Side-chain recognition between a minibinder and a DUF6283 family protein

The target is a DUF6283 family protein from Glycomyces.

Target sequence: MPHRTPPPSNDARAATDPEWVCEDPGGVWGVVRVDNAAGYRRTPCDTCPWRKDAPLGVFPDSVFESSRHTSVHQDWDGVIPNRFGCHSTAPGTGAKASLTCAGFLAVAGHENIGVRLSVLNGSIAPEALQPGDDWPELYSSYDEMAEANRAANAMKRGDR

Starting minibinder sequence: QLHIELKAIDAEDENFEEQVEEMVDELRELIPKSKGEYLEKLYNAFMLRYINVSFDVVVSKKLSEKEKERKLKILDEAKDELEKLFEEYSQ

The predicted pose of the binder on its target:
């Protein structure tokens, strides 16, 4: 079963859940909404796209277009941006709430004003904004990660 | 579109308190002359600067904990004063 299996039918979060913004029609990826206080991952999951050792070409280009706003500095108009979510805590996975991705926090969390606010109010530890000592190597930026994936997707569509 | 750019504040600068006071002085002048959409944009610019500078203090590896506490207090006092001024000129 794809991980897009709908959450339990009696969960209002599942029917109209603002925690996920799925921008890919067949997508398995989402963003964590700004007012999710459920927390964050402390280490990158095995499939975290922020890891340089993650398989490339797994996610379509549209996933990286839809998630860019979480991870690149933007002028602020008073609206708290979404955060990059951990797929292992998406609606329908049995998790009670979506968690913010550890790789995202370590590499790009400082670009996100919602994350900055969470650090100021103590709900995210400042240590989460840098990789841990034993972590796999991460991309240095969102754009580096996205370009590696776009290049791999182009190779799949292009020559043999 | 009207762009609002406040004076820079460097969390690790020895002149930090003077830099914060310069921002406060600029806003004391601008807020009473502002209304409607411009006042809202000015508030957003101030809040962005306050959040970003406060964050830079908190995450600094160069500042001692005592210095962080002092600088955050300076920022919070400035914010409290300016919030009152923004509220006074809101409609």
């Amino acid at each position: 079963m794809p991980h897009r299996t709908p959450p339990p039918s009696n969960d209002a979060r599942a029917a109209t859940d603002p925690e996920w913004v799925c921008e890919d029609p067949g997508g398995v990826w989402g963003v964590v909404r700004v007012d999710n206080a459920a927390g964050y991952r402390r280490t990158p999951c095995d499939t975290c796209p922020w890891r340089k050792d993650a398989p490339l070409g797994v996610f379509p280009d549209s996933v990286f277009e839809s998630s860019r706003h979480t991870s690149v500095h933007q002028d602020w108009d008073g609206v708290i941006p979404n955060r990059f979510g951990c797929h292992s805590t998406a609606p329908g996975t049995g998790a009670k709430a979506s968690l913010t991705c550890a790789g995202f926090l370590a590499v790009a969390g400082h670009e996100n004003i919602g994350v900055r606010l969470s650090v100021l109010n103590g709900s995210i530890a400042p240590e989460a904004l840098q990789p841990g000592d034993d972590w796999p190597e991460l991309y240095s930026s969102y754009d580096e990660m996205a370009e590696a994936n776009r290049a791999a997707n182009a190779m799949k569509r292009g020559d043999r | 579109q009207l762009h609002i750019e406040l004076k820079a504040i460097d969390a690790e600068d020895e002149n930090f308190e003077e830099q914060v006071e310069e921002m406060v002085d600029e806003l004391r002048e601008l807020i009473p002359k502002s209304k409607g959409e411009y006042l809202e944009k000015l508030y957003n610019a101030f809040m962005l600067r306050y959040i970003n500078v406060s964050f830079d203090v908190v995450v600094s590896k160069k500042l001692s904990e005592k210095e962080k506490e002092r600088k955050l207090k300076i920022l919070d006092e400035a914010k409290d004063e300016l919030e009152k001024l923004f509220e006074e000129y809101s409609q």

All structures and outcomes here are computed, not measured, with each effect on binding inferred from how well a predicted complex scores at its interface.

The first variant carries F55Q and scores far below the starting design. In that design, Phe55 on the binder's second helix lies against the target's His110, Arg116, Val119 and Leu129. With glutamine there, the calculation cannot place the binder reliably. A flexible, polar amide is probably a poor substitute for an aromatic ring on this largely nonpolar patch. The starting design remains the incumbent, the best design so far and the basis for further edits.

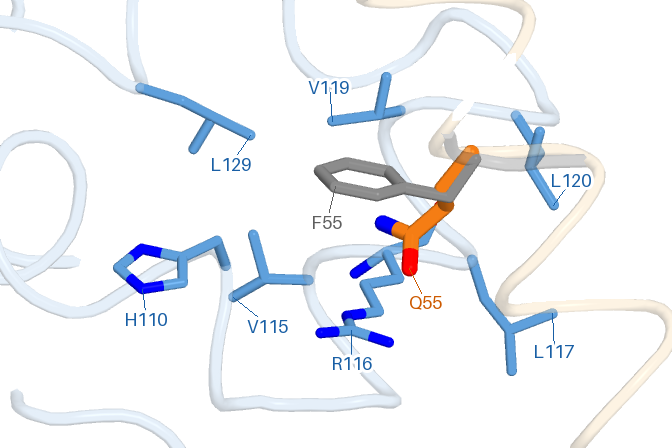
F55Q is overlaid on the earlier design's pose near target His110, Arg116, Val119 and Leu129, with the old side chain gray, the new one orange and target residues blue. Throughout, dashed lines are the polar contacts of just the one model drawn; the text counts only contacts that most of the models share.

Together, I51W and S54E are predicted to weaken binding. On the binder's second helix, Ile51 rests against target Ile113 and Leu117, and Ser54 against target Leu120. The variant has no dependable binding geometry. Tryptophan may be too bulky, or glutamate may bring an unwelcome charge beside a leucine, but the two effects cannot be separated. Neither edit is kept.

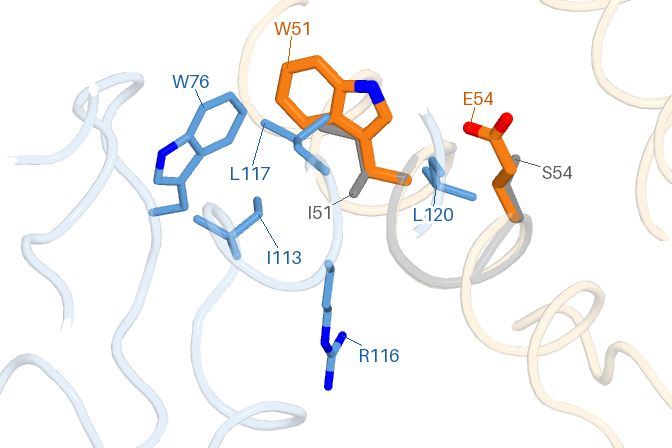
I51W and S54E are overlaid on the earlier design's pose, with target Ile113, Leu117 and Leu120.

K61E leaves the predicted binding essentially unchanged. Lys61, in a binder loop, forms a hydrogen bond with target Gln130, whereas glutamate makes no persistent contact. Since both the lost bond and the reversed charge are tolerated, the bond probably contributes little. The incumbent stands.

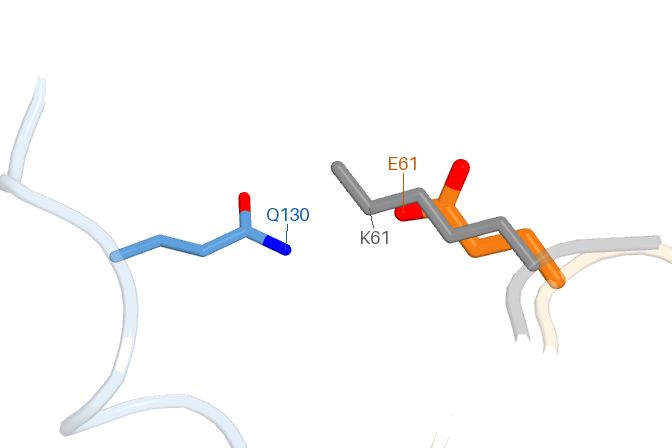
K61E is shown with target Gln130.

The pair L48K and F55V is strongly disfavored by the calculation. Leu48, on the binder's second helix, touches target Trp76 and Ile113, so this variant puts a charge at one nonpolar contact while removing the Phe55 ring from another. No reliable complex emerges. Either edit could be responsible, and both are discarded.

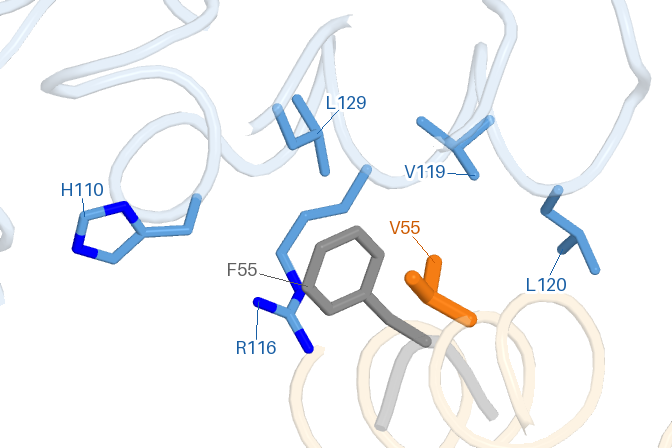
F55V is shown with target His110, Arg116, Val119 and Leu129.

With K61I, the design scores about level with the incumbent. Isoleucine gives up the hydrogen bond to target Gln130 and finds no lasting contact of its own. Basic, acidic and nonpolar side chains thus fare alike here, which suggests that this loop position is peripheral to recognition. Lys61 stays.

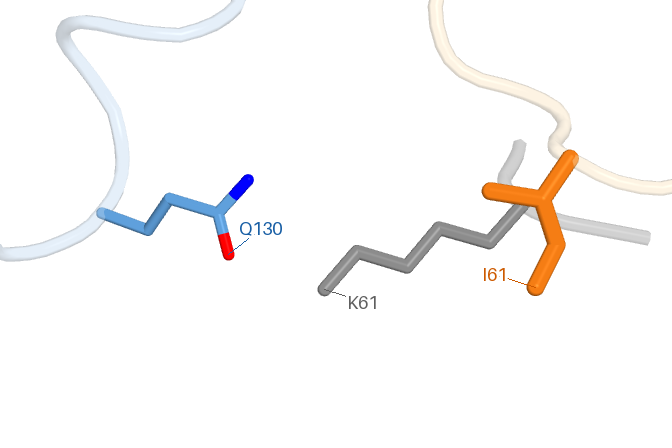
K61I is shown with target Gln130.

For N52K, the predicted effect is large and positive. Asn52, on the binder's second helix, is hydrogen-bonded to target Arg116. Lysine instead lies against that arginine, and the binder's Ile51 now reaches it too. Although lysine and arginine are both positive, their long hydrocarbon segments can touch while their charged ends point apart. Closer packing around Arg116 may therefore be worth more than the hydrogen bond it replaces. This variant becomes the incumbent.

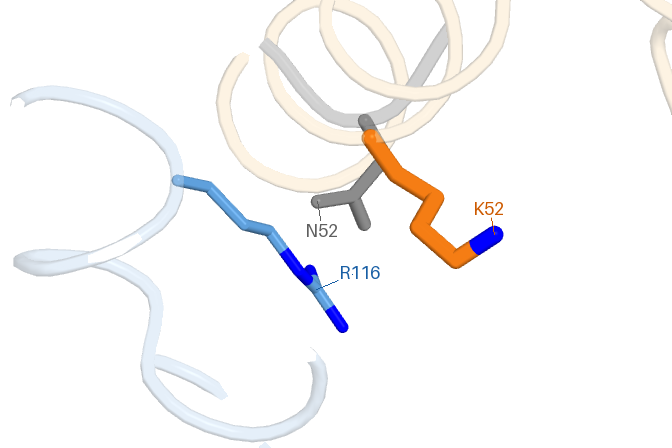
N52K is shown with target Arg116.

K52Y underperforms the new incumbent in silico. Tyrosine contacts target His73, Ile113 and Arg116, forming hydrogen bonds to His73 and the backbone of Glu111, while its own backbone bonds to Arg116. Elsewhere on the binder, Leu48 gains contact with His73 and Asp56 forms a salt bridge with Arg116. Ile51, however, loses touch with that arginine. This loss may matter, or the new polar bonds may not repay the cost of displacing water. A richer set of contacts does not ensure a better prediction, and Lys52 is retained.

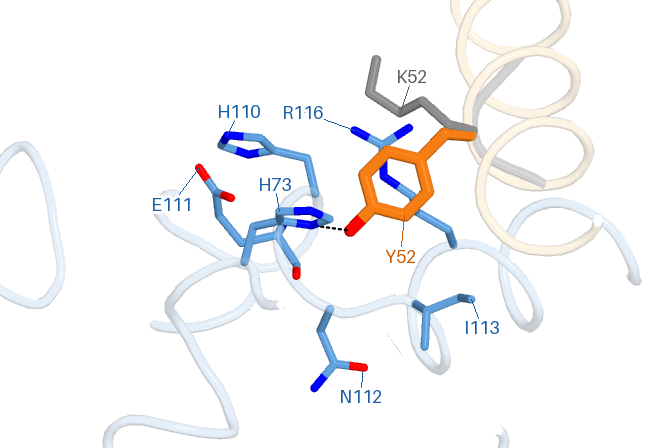
K52Y is shown with target His73, Glu111, Ile113 and Arg116.

The predicted effect of I51V is neutral. Valine is one carbon smaller than isoleucine but has the same branching next to the backbone, and it preserves the contacts with target Ile113, Arg116 and Leu117. The site appears to accept either compact hydrocarbon. The incumbent keeps Ile51.

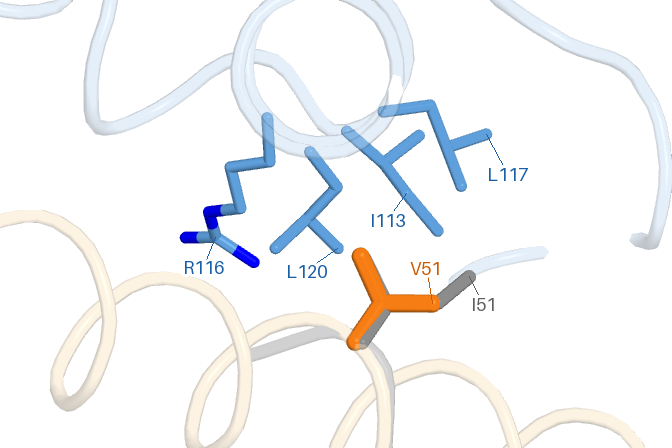
I51V is shown with target Ile113, Arg116 and Leu117.

F55W is predicted to weaken binding severely. The fit of phenylalanine among target His110, Arg116, Val119 and Leu129 gives way to a complex whose arrangement is uncertain. Aromatic character alone is evidently insufficient, and the larger indole may not suit the shape of the site. The edit is dropped.

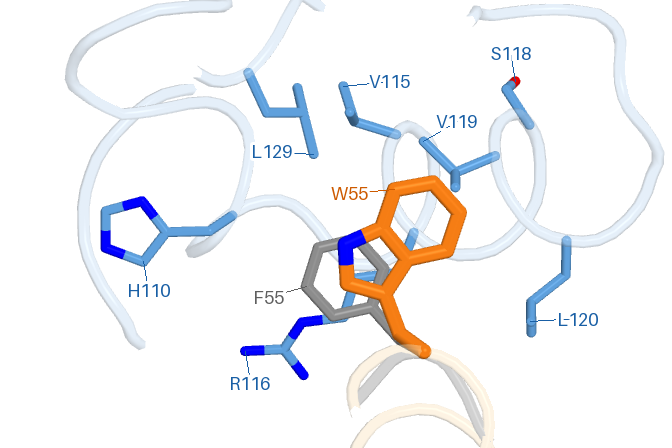
F55W is overlaid on the earlier design's pose, with target His110, Arg116, Val119 and Leu129.

The I51F variant scores far below the incumbent. Where isoleucine meets target Ile113, Arg116 and Leu117, phenylalanine retains only Leu117. Met47, a turn earlier on the binder helix, also loses its contact with target Trp76. The rigid ring probably fails to nestle between the surfaces and disturbs the neighboring fit, so Ile51 stays.

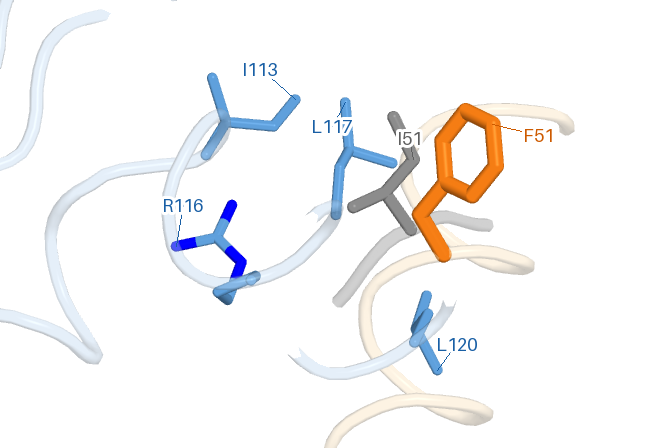
I51F is shown with target Ile113, Arg116 and Leu117.

I51D also has a strongly negative predicted effect. Aspartate remains against target Ile113, Arg116 and Leu117 and adds a salt bridge to Arg116, while the binder's His3 gains a hydrogen bond to target Asp75. A likely explanation is that stripping water from a carboxylate beside nonpolar side chains costs more than these bonds return. The edit is not adopted.

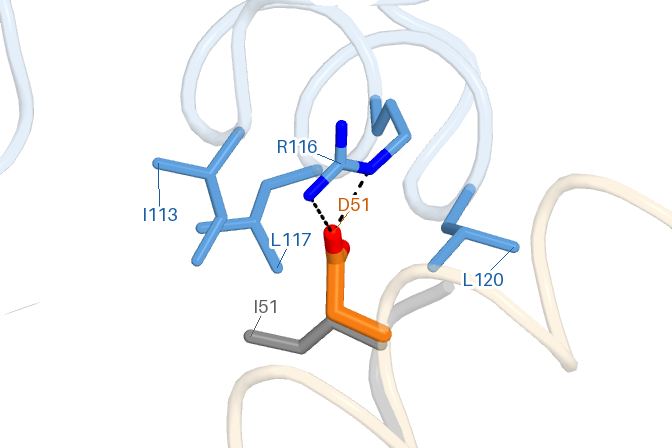
I51D is shown with target Ile113, Arg116 and Leu117.

Combining H3Y with K52N gives a variant that underperforms by a wide margin in silico. At binder loop position 3, neither histidine nor tyrosine holds a consistent target contact in this comparison. Asn52 restores the original hydrogen bond to target Arg116, and Ile51 again loses contact with that residue. This mirrors the earlier gain from N52K and points to the reversion as the likely cause, though H3Y may contribute. The incumbent is unchanged.

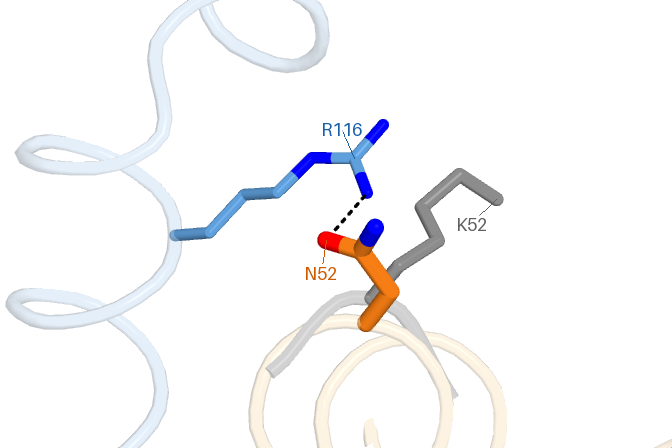
K52N is shown with target Arg116.

L48S is predicted to strengthen binding. In the incumbent, Leu48 leans against target Trp76. Serine instead forms a hydrogen bond with the backbone of that loop residue, and the binder's Ile51 comes into contact with Trp76 as well. The small polar side chain may let the loop settle closer while satisfying one of its backbone groups. This variant is the new incumbent, carrying Ser48 and Lys52.

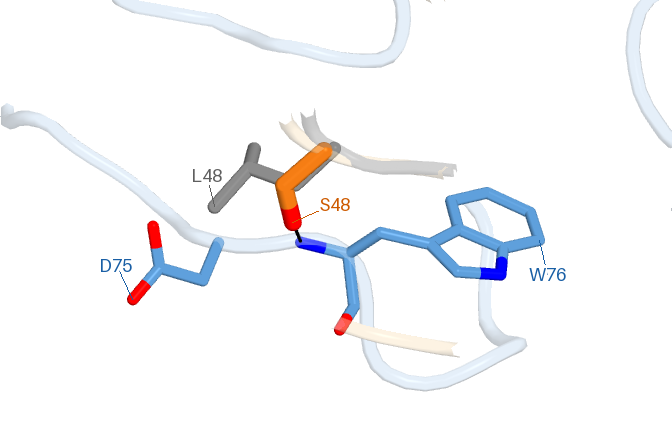
L48S is shown with target Asp75 and Trp76, with the old binder overlaid on the new pose.

S54T scores below that incumbent. Serine and threonine both touch target Leu120, so the contacts do not explain the difference. The added methyl group may crowd a close approach, or threonine may be less comfortable in the binder's helix. Ser54 is kept.

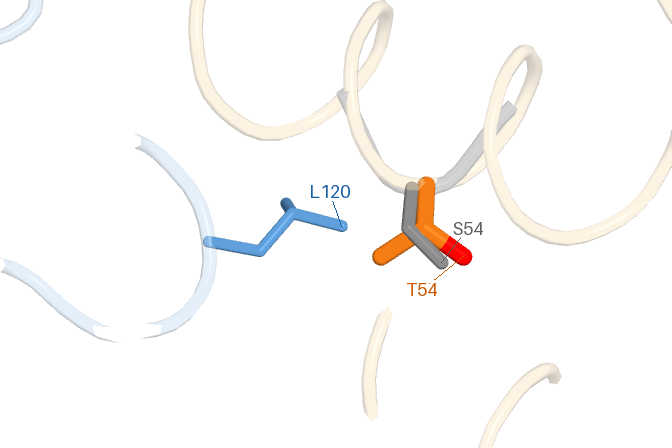
S54T is shown with target Leu120.

The joint edits N44L and M47F, both on the binder's second helix, are favored by the calculation. Asn44 and Met47 each touch target Trp76. Leu44 extends that contact along the target loop to Asp77 and Gly78, while Phe47 sets an aromatic ring against Trp76. The binder also settles into a different position. Its Ile51 trades Trp76 for target Leu120, and Ser48 stays against Trp76 but loses the backbone hydrogen bond. Broader nonpolar coverage of the loop plausibly explains the gain, although neither edit can be credited alone. Both pass into the incumbent.

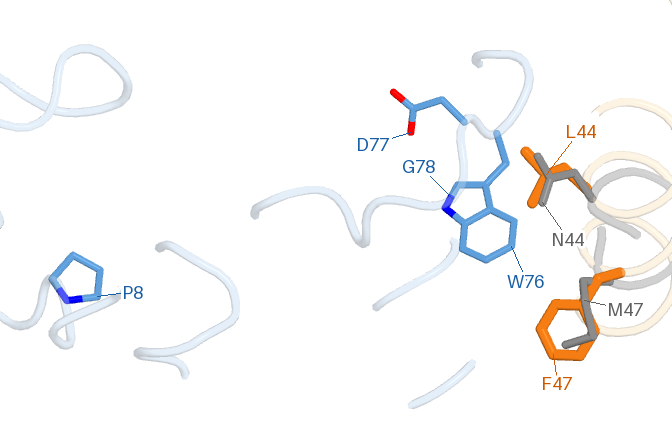
N44L and M47F are shown with target Trp76, Asp77 and Gly78.

Tried in this new background, I51V makes no appreciable difference to predicted binding. Valine keeps target Ile113, Arg116 and Leu117 but does not reach Leu120, suggesting that this extra contact is dispensable. Ile51 again remains.

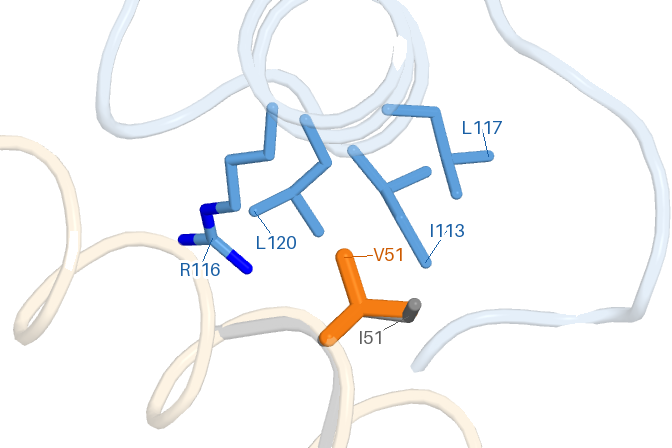
I51V is shown with target Ile113, Arg116, Leu117 and Leu120.

A variant bearing K52M and F55Y scores far below the incumbent. Met52 still lies against target Arg116, and Tyr55 meets the same target residues as phenylalanine, but the binder's Ile51 loses its contact with Arg116. The tyrosine hydroxyl may be poorly accommodated, or methionine may fail to support the arrangement seen with lysine. The contacts do not distinguish these possibilities, and neither edit is kept.

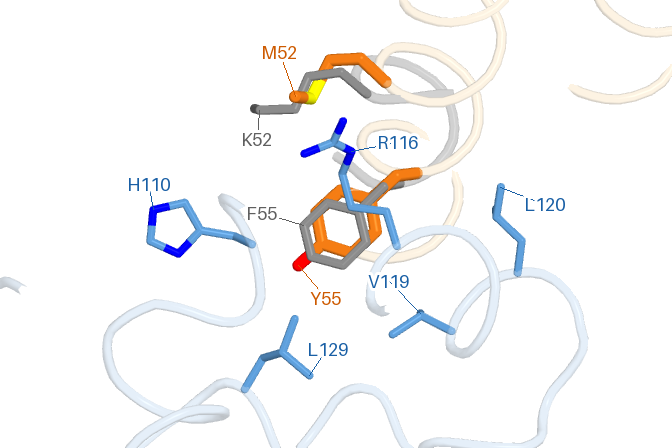
K52M and F55Y are shown with target His110, Arg116, Val119 and Leu129.

F55D is heavily disfavored by the calculation. The ring's contacts with target His110, Arg116, Val119 and Leu129 are replaced by no trustworthy binding arrangement. Despite the nearby arginine, a short, charged side chain probably cannot stand in for the broad nonpolar face of phenylalanine. The incumbent stands.

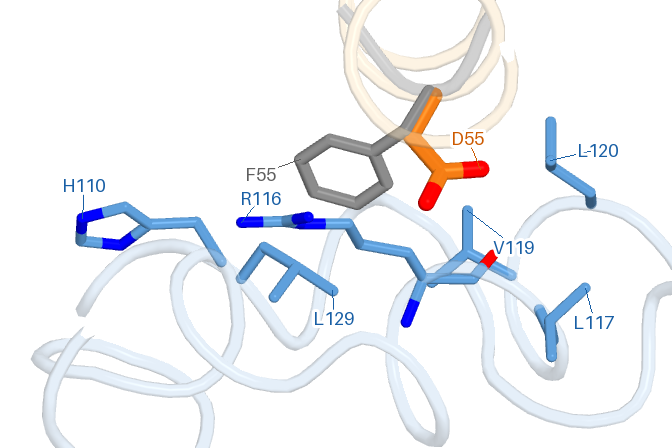
F55D is overlaid on the earlier design's pose, with target His110, Arg116, Val119 and Leu129.

The best design overall carries N44L, M47F, L48S and N52K. It scores far above the starting design, and its interface is predicted with confidence.

Final minibinder sequence: QLHIELKAIDAEDENFEEQVEEMVDELRELIPKSKGEYLEKLYLAFFSRYIKVSFDVVVSKKLSEKEKERKLKILDEAKDELEKLFEEYSQ

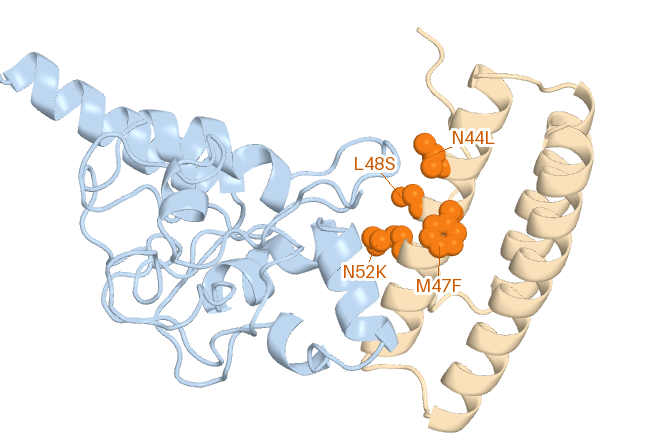
The whole final complex is shown with the target pale blue, the binder pale orange and the side chains that differ from the start as orange spheres.

Against this target, the predictions favor a binder helix that spans the Trp76 loop and the helical surface from His110 to Leu129, mainly through closely fitted nonpolar contacts. Binder position 55 calls for phenylalanine against target His110, Arg116, Val119 and Leu129. Glutamine, tryptophan and aspartate are each strongly disfavored there, as are the paired variants containing valine or tyrosine. Binder position 51 needs a compact, branched hydrocarbon, isoleucine or valine, against target Ile113, Arg116 and Leu117. At binder position 52, lysine is preferred to asparagine or tyrosine, perhaps because it helps position 51 stay in touch with Arg116.

At the target's Trp76 loop, the calculation favors binder Leu44 and Phe47 as a pair, with a small serine at position 48. Beside target Leu120, serine is preferred to threonine at binder position 54, and the binder's Val58 adds a nonpolar contact that was never varied. The binder's His3 bonds to target Asp75 in the final model, but its value is not isolated, and binder position 61 appears indifferent to the side chains tried. The predictions argue against a bulky ring or a negative charge at position 51, against replacing Phe55, and against giving up well-fitted packing merely to add hydrogen bonds or salt bridges.